The target is a bacterial cupin type-2 domain-containing protein: MNNIFAKLPSQAQSSELINNLLQTRHFSLKRIISTGQATPDGEWYNQEEDEWCILLTGSAALRFEGQSELIELKPGDHIHIPAHKRHQVAWTKLGEPSVWLALHYHAD

The starting design is a 72-residue minibinder: SEKKDLEELIELIQNYAVVVVSIYRSYGGNYVSPDKWTDDQNKKVDDAWKKIEAVADKLAAKEAELAAKAAQ

A model of the two together, with the target as the first chain:
Amino acid sequence: MNNIFAKLPSQAQSSELINNLLQTRHFSLKRIISTGQATPDGEWYNQEEDEWCILLTGSAALRFEGQSELIELKPGDHIHIPAHKRHQVAWTKLGEPSVWLALHYHAD
Amino acid sequence: SEKKDLEELIELIQNYAVVVVSIYRSYGGNYVSPDKWTDDQNKKVDDAWKKIEAVADKLAAKEAELAAKAAQ
């Protein structure tokens, strides 16, 4: 796909939309579209891969296990989530799509 | 090395995002369909994305060479 904002949903979706943009053995680059989703209470992501992601539009907040404050993201904000660092999406903006680029890779 | 290529890729993605966010800001922080962007805006986005593709293609070509050698 040649434009990161192509085919955005016009209505909220039940789950995040995920598109693989580039894939190699060592990394994947994905577009993620959030329309108000949050990680269910009591559930945590615990990934084998390092993640570097950036928010392009919208807004969101992440929660890291063991940290009381949320990490809020605005367009242009990026974050590195180390492998095995437990985290969740606390909220994503309702009423408009939030568009992310996420790079997943193995550091070693 | 693959580690250096990944670091370059992260930098290129960051640069791509700067371009995209600057376009978003030029429309007052409102979403505007890319069909309505200026030729200059589209060129800047396309140029930045092509740099990302070049590094990804380089990595994919290296993977294909290694896979072909392992199959011999």

The site is a largely hydrophobic stretch of target strands, including F27, W52, I54, L101 and L103, bordered by loops carrying F5 and H26. The binder lays helix 1 across the strands, its connecting loop against target F5, and helix 2 near target L22 and T24. All structures and binding effects described here, however plausible, are computed rather than measured.

Each mutant is made from, and compared with, the template, meaning the best design so far. Mutations are always in the binder.

Problem: Would Y16R with A60G be a step backward for this binder?

Solution: Yes, predicted binding worsens sharply. In the template, Y16 on helix 1 rests against target I4 and L101, while A60 on helix 2 only grazes target T24. The mutant cannot be placed reliably. A charge beside hydrophobic residues and a helix-loosening glycine are both plausible causes, and their effects cannot be separated.

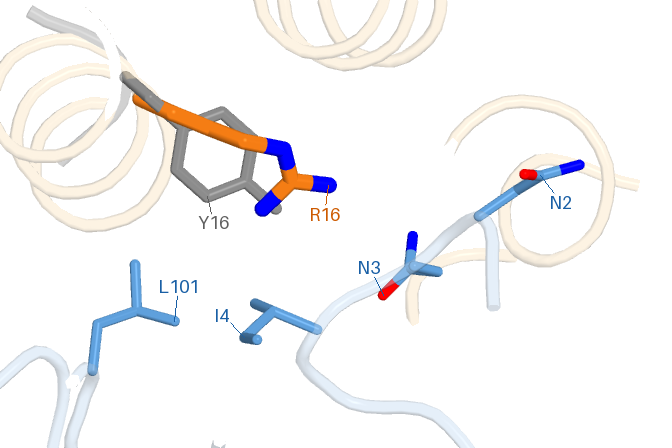
Y16R is laid onto the earlier design's pose near target I4 and L101, with the old side chain gray, the new one orange and target residues blue. These views use one predicted model apiece and draw its polar contacts as dashes; a bond that most other predictions lack is treated as absent in the text.

Problem: Is the Q14M mutant predicted to bind better than the template, worse, or the same?

Solution: Better. On helix 1, glutamine touches target W52; methionine keeps that contact and reaches target H78. Its flexible, nonpolar chain probably suits these rings. Binder E63 also gains a hydrogen bond to the backbone of target H26. This mutant becomes the template.

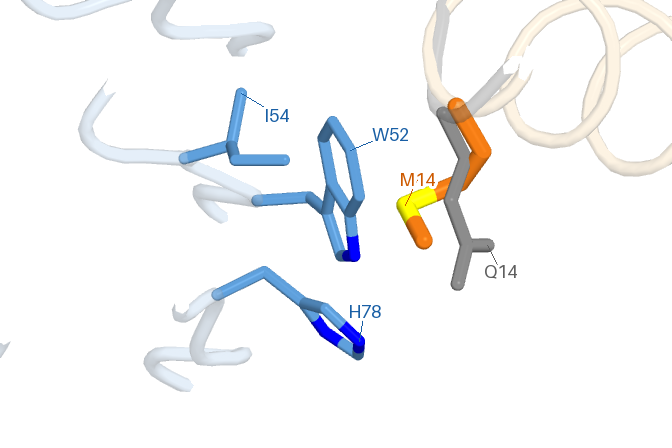
Q14M is shown with target W52, I54 and H78.

Problem: Is the A17M mutant likely to gain or lose affinity?

Solution: It is predicted to lose a great deal. A17, midway along helix 1, sits against target I54, and with methionine no dependable binding pose emerges. The space probably fits only a small side chain.

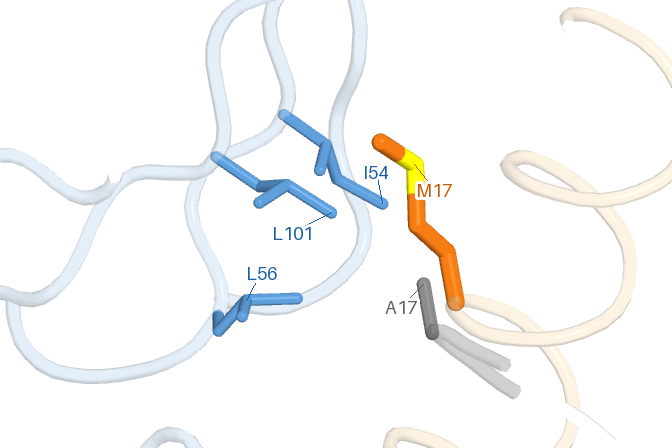
A17M is shown with target I54, L56 and L101.

Problem: Does V21D hurt binding?

Solution: Yes, it badly hurts predicted binding. V21 on helix 1 nestles against target L56 and P75, whereas the mutant has no convincing placement. Burying a carboxylate among nonpolar groups probably costs it its water without supplying a partner.

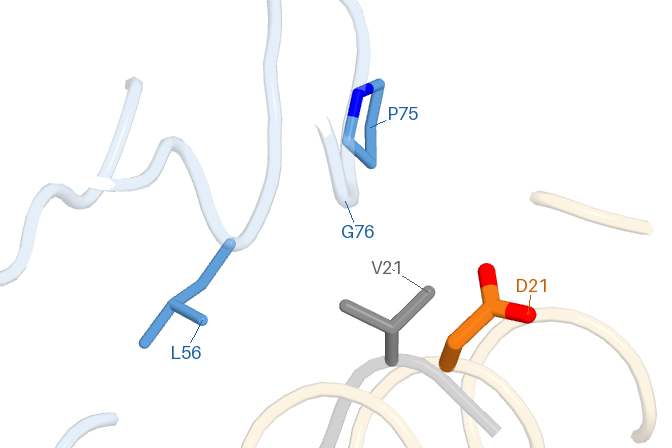
V21D is shown with target L56, P75 and G76.

Problem: Would M14K be a step backward?

Solution: Yes, modelled binding worsens. Lysine touches target W52 and H78 just as methionine does, but its charge may suit them less well. Elsewhere, binder Y31 loses its hydrogen bond to the backbone of target F5. The template keeps M14.

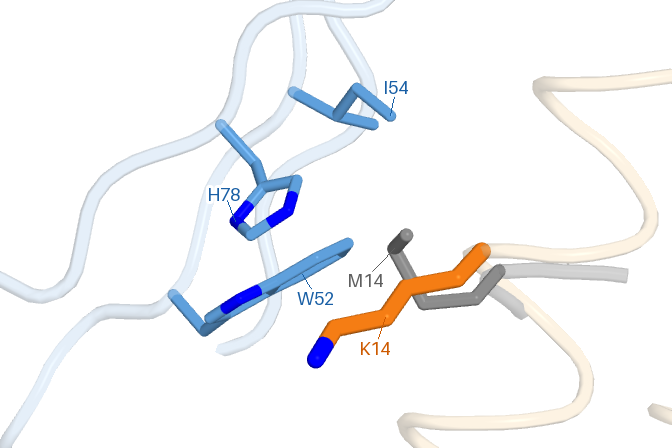
M14K is shown with target W52, I54 and H78.

Problem: Is the E2I mutant better, worse, or the same as the template?

Solution: Far better, by prediction. At the start of helix 1, glutamate hydrogen-bonds to target H26, while isoleucine simply leans on that residue. Binder L6 gains contacts with target F27 and A107, and binder I10 with target Y105, although binder A56 leaves target L22. Nonpolar packing may seat this end of the helix better. E2I joins the template.

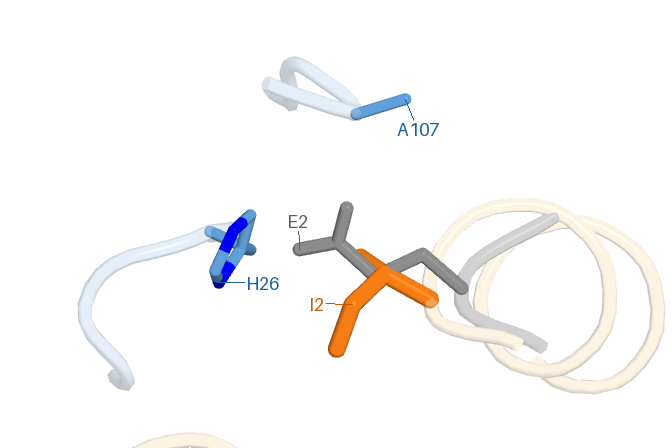
E2I is shown with target H26 and A107.

Problem: Is A17L likely to raise or lower affinity?

Solution: Computed affinity falls steeply. Alanine touches only target I54, and leucine adds target L56 and L101. However, binder L6, I10 and M14 lose their respective contacts with target A107, Y105 and H78. The extra bulk probably props helix 1 away from the strands, which fits the A17M result.

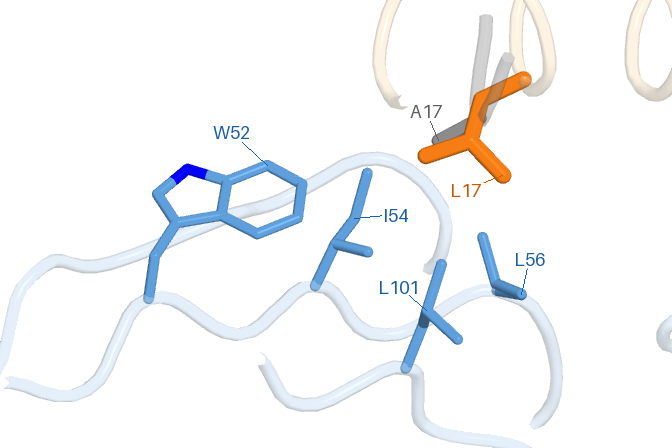
A17L is shown with target W52, I54, L56 and L101.

Problem: Does Y16F hurt binding?

Solution: Yes, predicted binding suffers greatly. Phenylalanine keeps tyrosine's contact with target L101 and adds target I4. Binder A56 regains target L22, while binder L6 and V21 lose target A107 and L56, respectively. The hydroxyl seems to matter, but it has no modelled hydrogen bond to the target, and the contacts do not explain so large a loss.

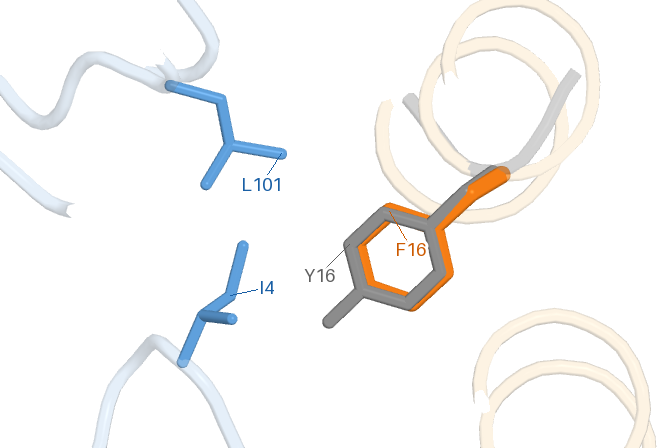
Y16F is shown with target I4 and L101.

Problem: Would I2D set this binder back?

Solution: Yes, modelled binding becomes much weaker. Aspartate forms a hydrogen bond to target H26, which isoleucine only touches, but binder L6, I10 and A56 lose their respective contacts with target A107, Y105 and F27. Both acidic residues tried here trail isoleucine, suggesting that nonpolar packing is worth more than this bond.

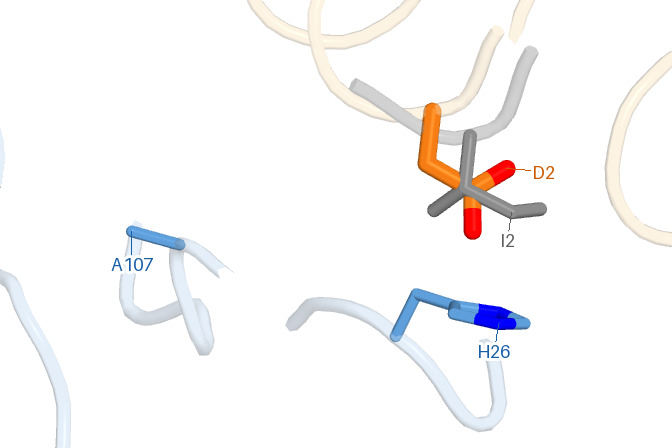
I2D is shown with target H26 and A107.

Problem: Does the I10F mutant bind better than the template, worse, or the same?

Solution: Much worse, in the prediction. I10 on helix 1 fits against target W52, L103 and Y105, and phenylalanine loses W52. Nearby, binder L6 trades target Y105 and A107 for H26, and binder L9 leaves target L103. The rigid ring may disturb the fit of its neighbors.

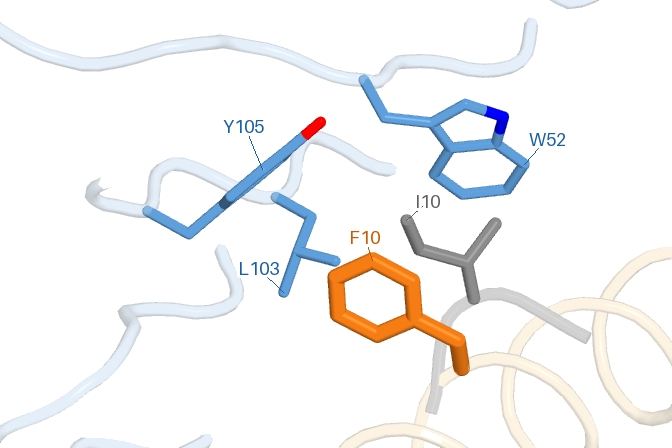
I10F is shown with target W52, L103 and Y105.

Problem: Is the L9V mutant likely to gain or lose affinity?

Solution: A large loss is expected. Either side chain at this helix 1 position touches target F27 and L103, but with valine, binder L6, I10 and I13 lose target A107, Y105 and L103, respectively. Valine is shorter and less favorable in helices, and either property could unsettle the packing.

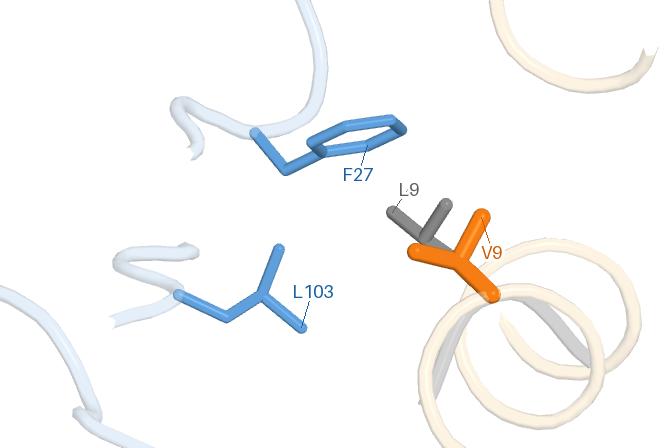
L9V is shown with target F27 and L103.

Problem: Does A56S with L59I hurt binding?

Solution: No, the pair helps predicted binding. Both helix 2 positions touch target F27 before and after, and I59 also reaches target T24, while binder L6 loses target A107. The added packing may explain the gain, but this comparison cannot credit either mutation alone. Both enter the template.

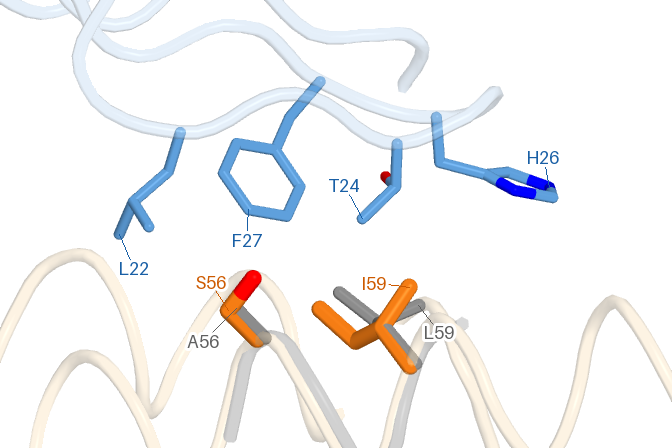
A56S and L59I are shown with target L22, T24, H26 and F27.

Problem: Would A17R with E63L be a step backward?

Solution: Yes, predicted binding worsens drastically, and no trustworthy pose remains. In the template, A17 faces target I54, and E63 on helix 2 hydrogen-bonds to target T24, H26 and the backbone of R25. Arginine probably crowds position 17, and leucine's side chain cannot make those bonds. Either or both could be responsible.

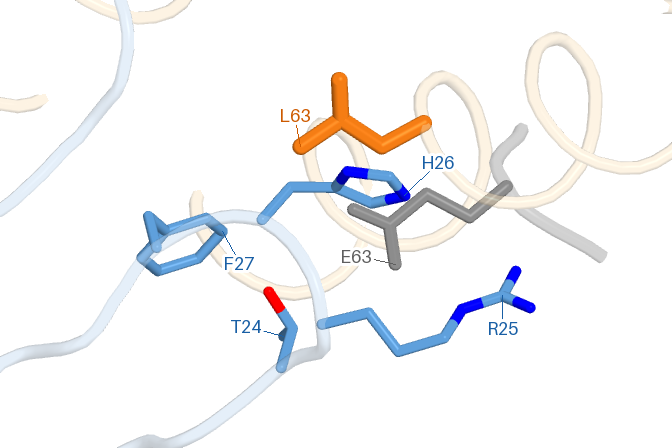
E63L is shown with target T24, R25, H26 and F27.

Problem: Is the Y31I mutant better, worse, or the same for binding?

Solution: Better, as modelled. In the binder's loop, tyrosine touches target F5 and L8. Isoleucine keeps both and adds target T57 and P97, so a compact, branched side chain may settle into this patch more easily. Y31I is carried forward.

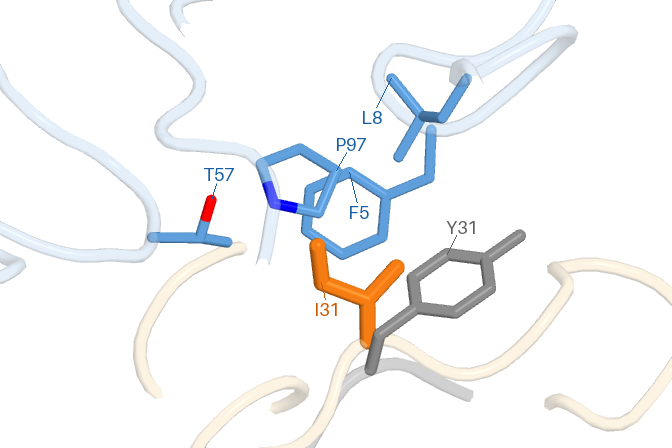
Y31I is shown with target F5, L8, T57 and P97.

Problem: Is S56A likely to raise or lower affinity?

Solution: Likely neither; predicted affinity holds. Serine and alanine both touch target F27. Since undoing A56S changes little, L59I probably supplies the gain from that earlier pair. The template retains S56.

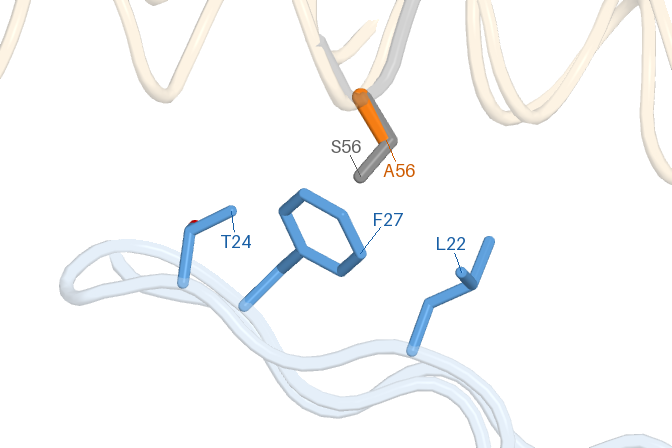
S56A is shown with target L22, T24 and F27.

Problem: Does I13Y with V20Y hurt binding?

Solution: No, computed binding is essentially unchanged. On helix 1, Y13 keeps isoleucine's contacts with target L29, W52 and L103, adds I54, L101 and A102, and hydrogen-bonds to the target backbone at W52 and L101. Binder Y20 keeps valine's contacts with target I4, F5 and L56, adds N3, and hydrogen-bonds to the I4 backbone. The cost of burying hydroxyls may offset these gains, or the mutations may cancel. Neither is kept.

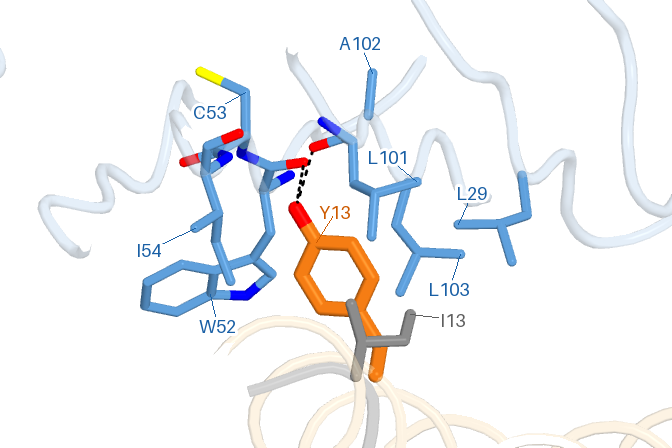
I13Y is shown with target L29, W52, I54, L101 and L103.

Problem: Would L9Y be a step backward?

Solution: No, the prediction is more like standing still. Tyrosine keeps leucine's contacts with target F27 and L103 and adds L29, while binder I10 loses target L103 and Y105. Position 9 seems to accept a larger residue more readily than the smaller valine. L9 stays.

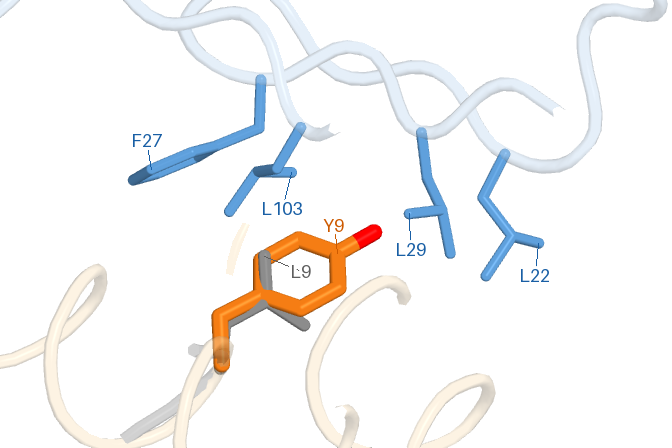
L9Y is shown with target L22, F27, L29 and L103.

Problem: Is the P34L mutant predicted to bind better, worse, or the same?

Solution: About the same. Proline in the binder's loop touches target N3 and F5. Leucine adds target A6, but binder I31 loses target P97, perhaps an even trade. The template is unchanged.

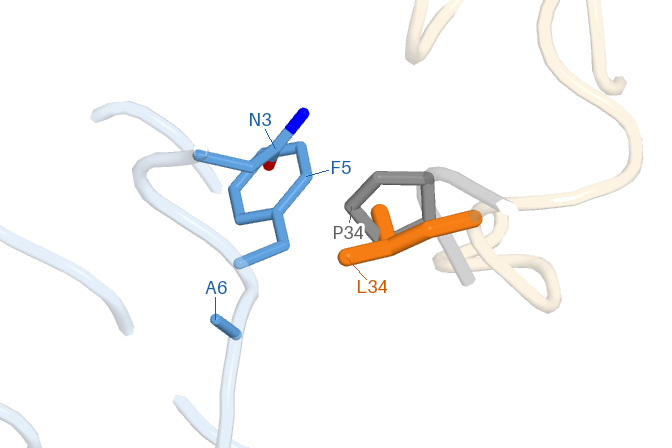
P34L is shown with target N3, F5 and A6.

Problem: Is the I31V mutant likely to gain or lose affinity?

Solution: Likely neither; affinity is expected to hold. Valine keeps target F5, L8 and T57 but loses P97, which suggests that this contact is dispensable. I31 stays.

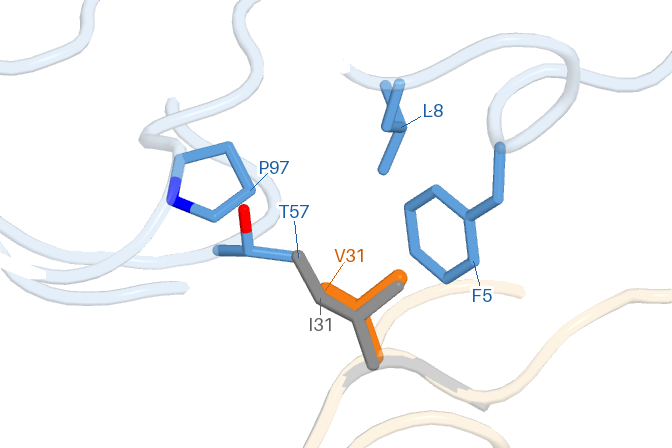
I31V is shown with target F5, L8, T57 and P97.

The best design overall carries E2I, Q14M, Y31I, A56S and L59I, and is predicted to bind far better than the start: SIKKDLEELIELIMNYAVVVVSIYRSYGGNIVSPDKWTDDQNKKVDDAWKKIEAVSDKIAAKEAELAAKAAQ

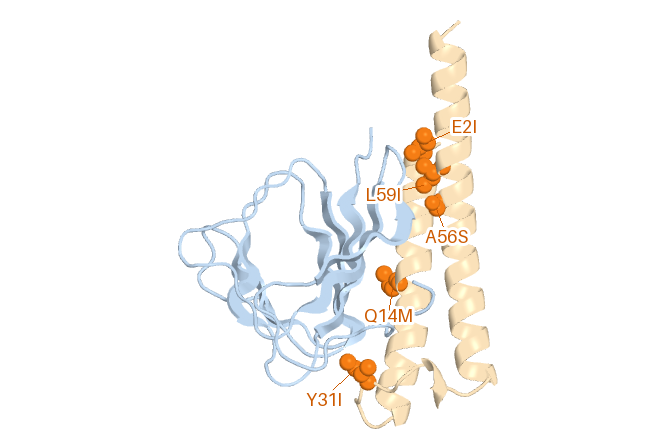
The final complex shows the target in pale blue and the binder in pale orange, with side chains that differ from the start as orange spheres.

For this target, the predictions favor a closely fitted, mostly hydrophobic face on binder helix 1. They prefer isoleucine at 2 against target H26, leucine or tyrosine at 9 against target F27, isoleucine at 10 and methionine at 14 around target W52, tyrosine at 16, a small alanine at 17 against target I54, and valine at 21. In the loop, they favor isoleucine or valine at 31 beside target F5. On helix 2, isoleucine appears preferable at 59, and E63 supplies hydrogen bonds whose value is not tested alone. Binder positions 34 and 56 tolerate the alternatives tried, as do 13 and 20 when changed together.

The predictions argue against acidic residues at binder positions 2 and 21, lysine at 14, bulk at 17, valine at 9, and phenylalanine at 10 or 16. They reward the fit of the whole helix more consistently than extra contacts or hydrogen bonds at any one position.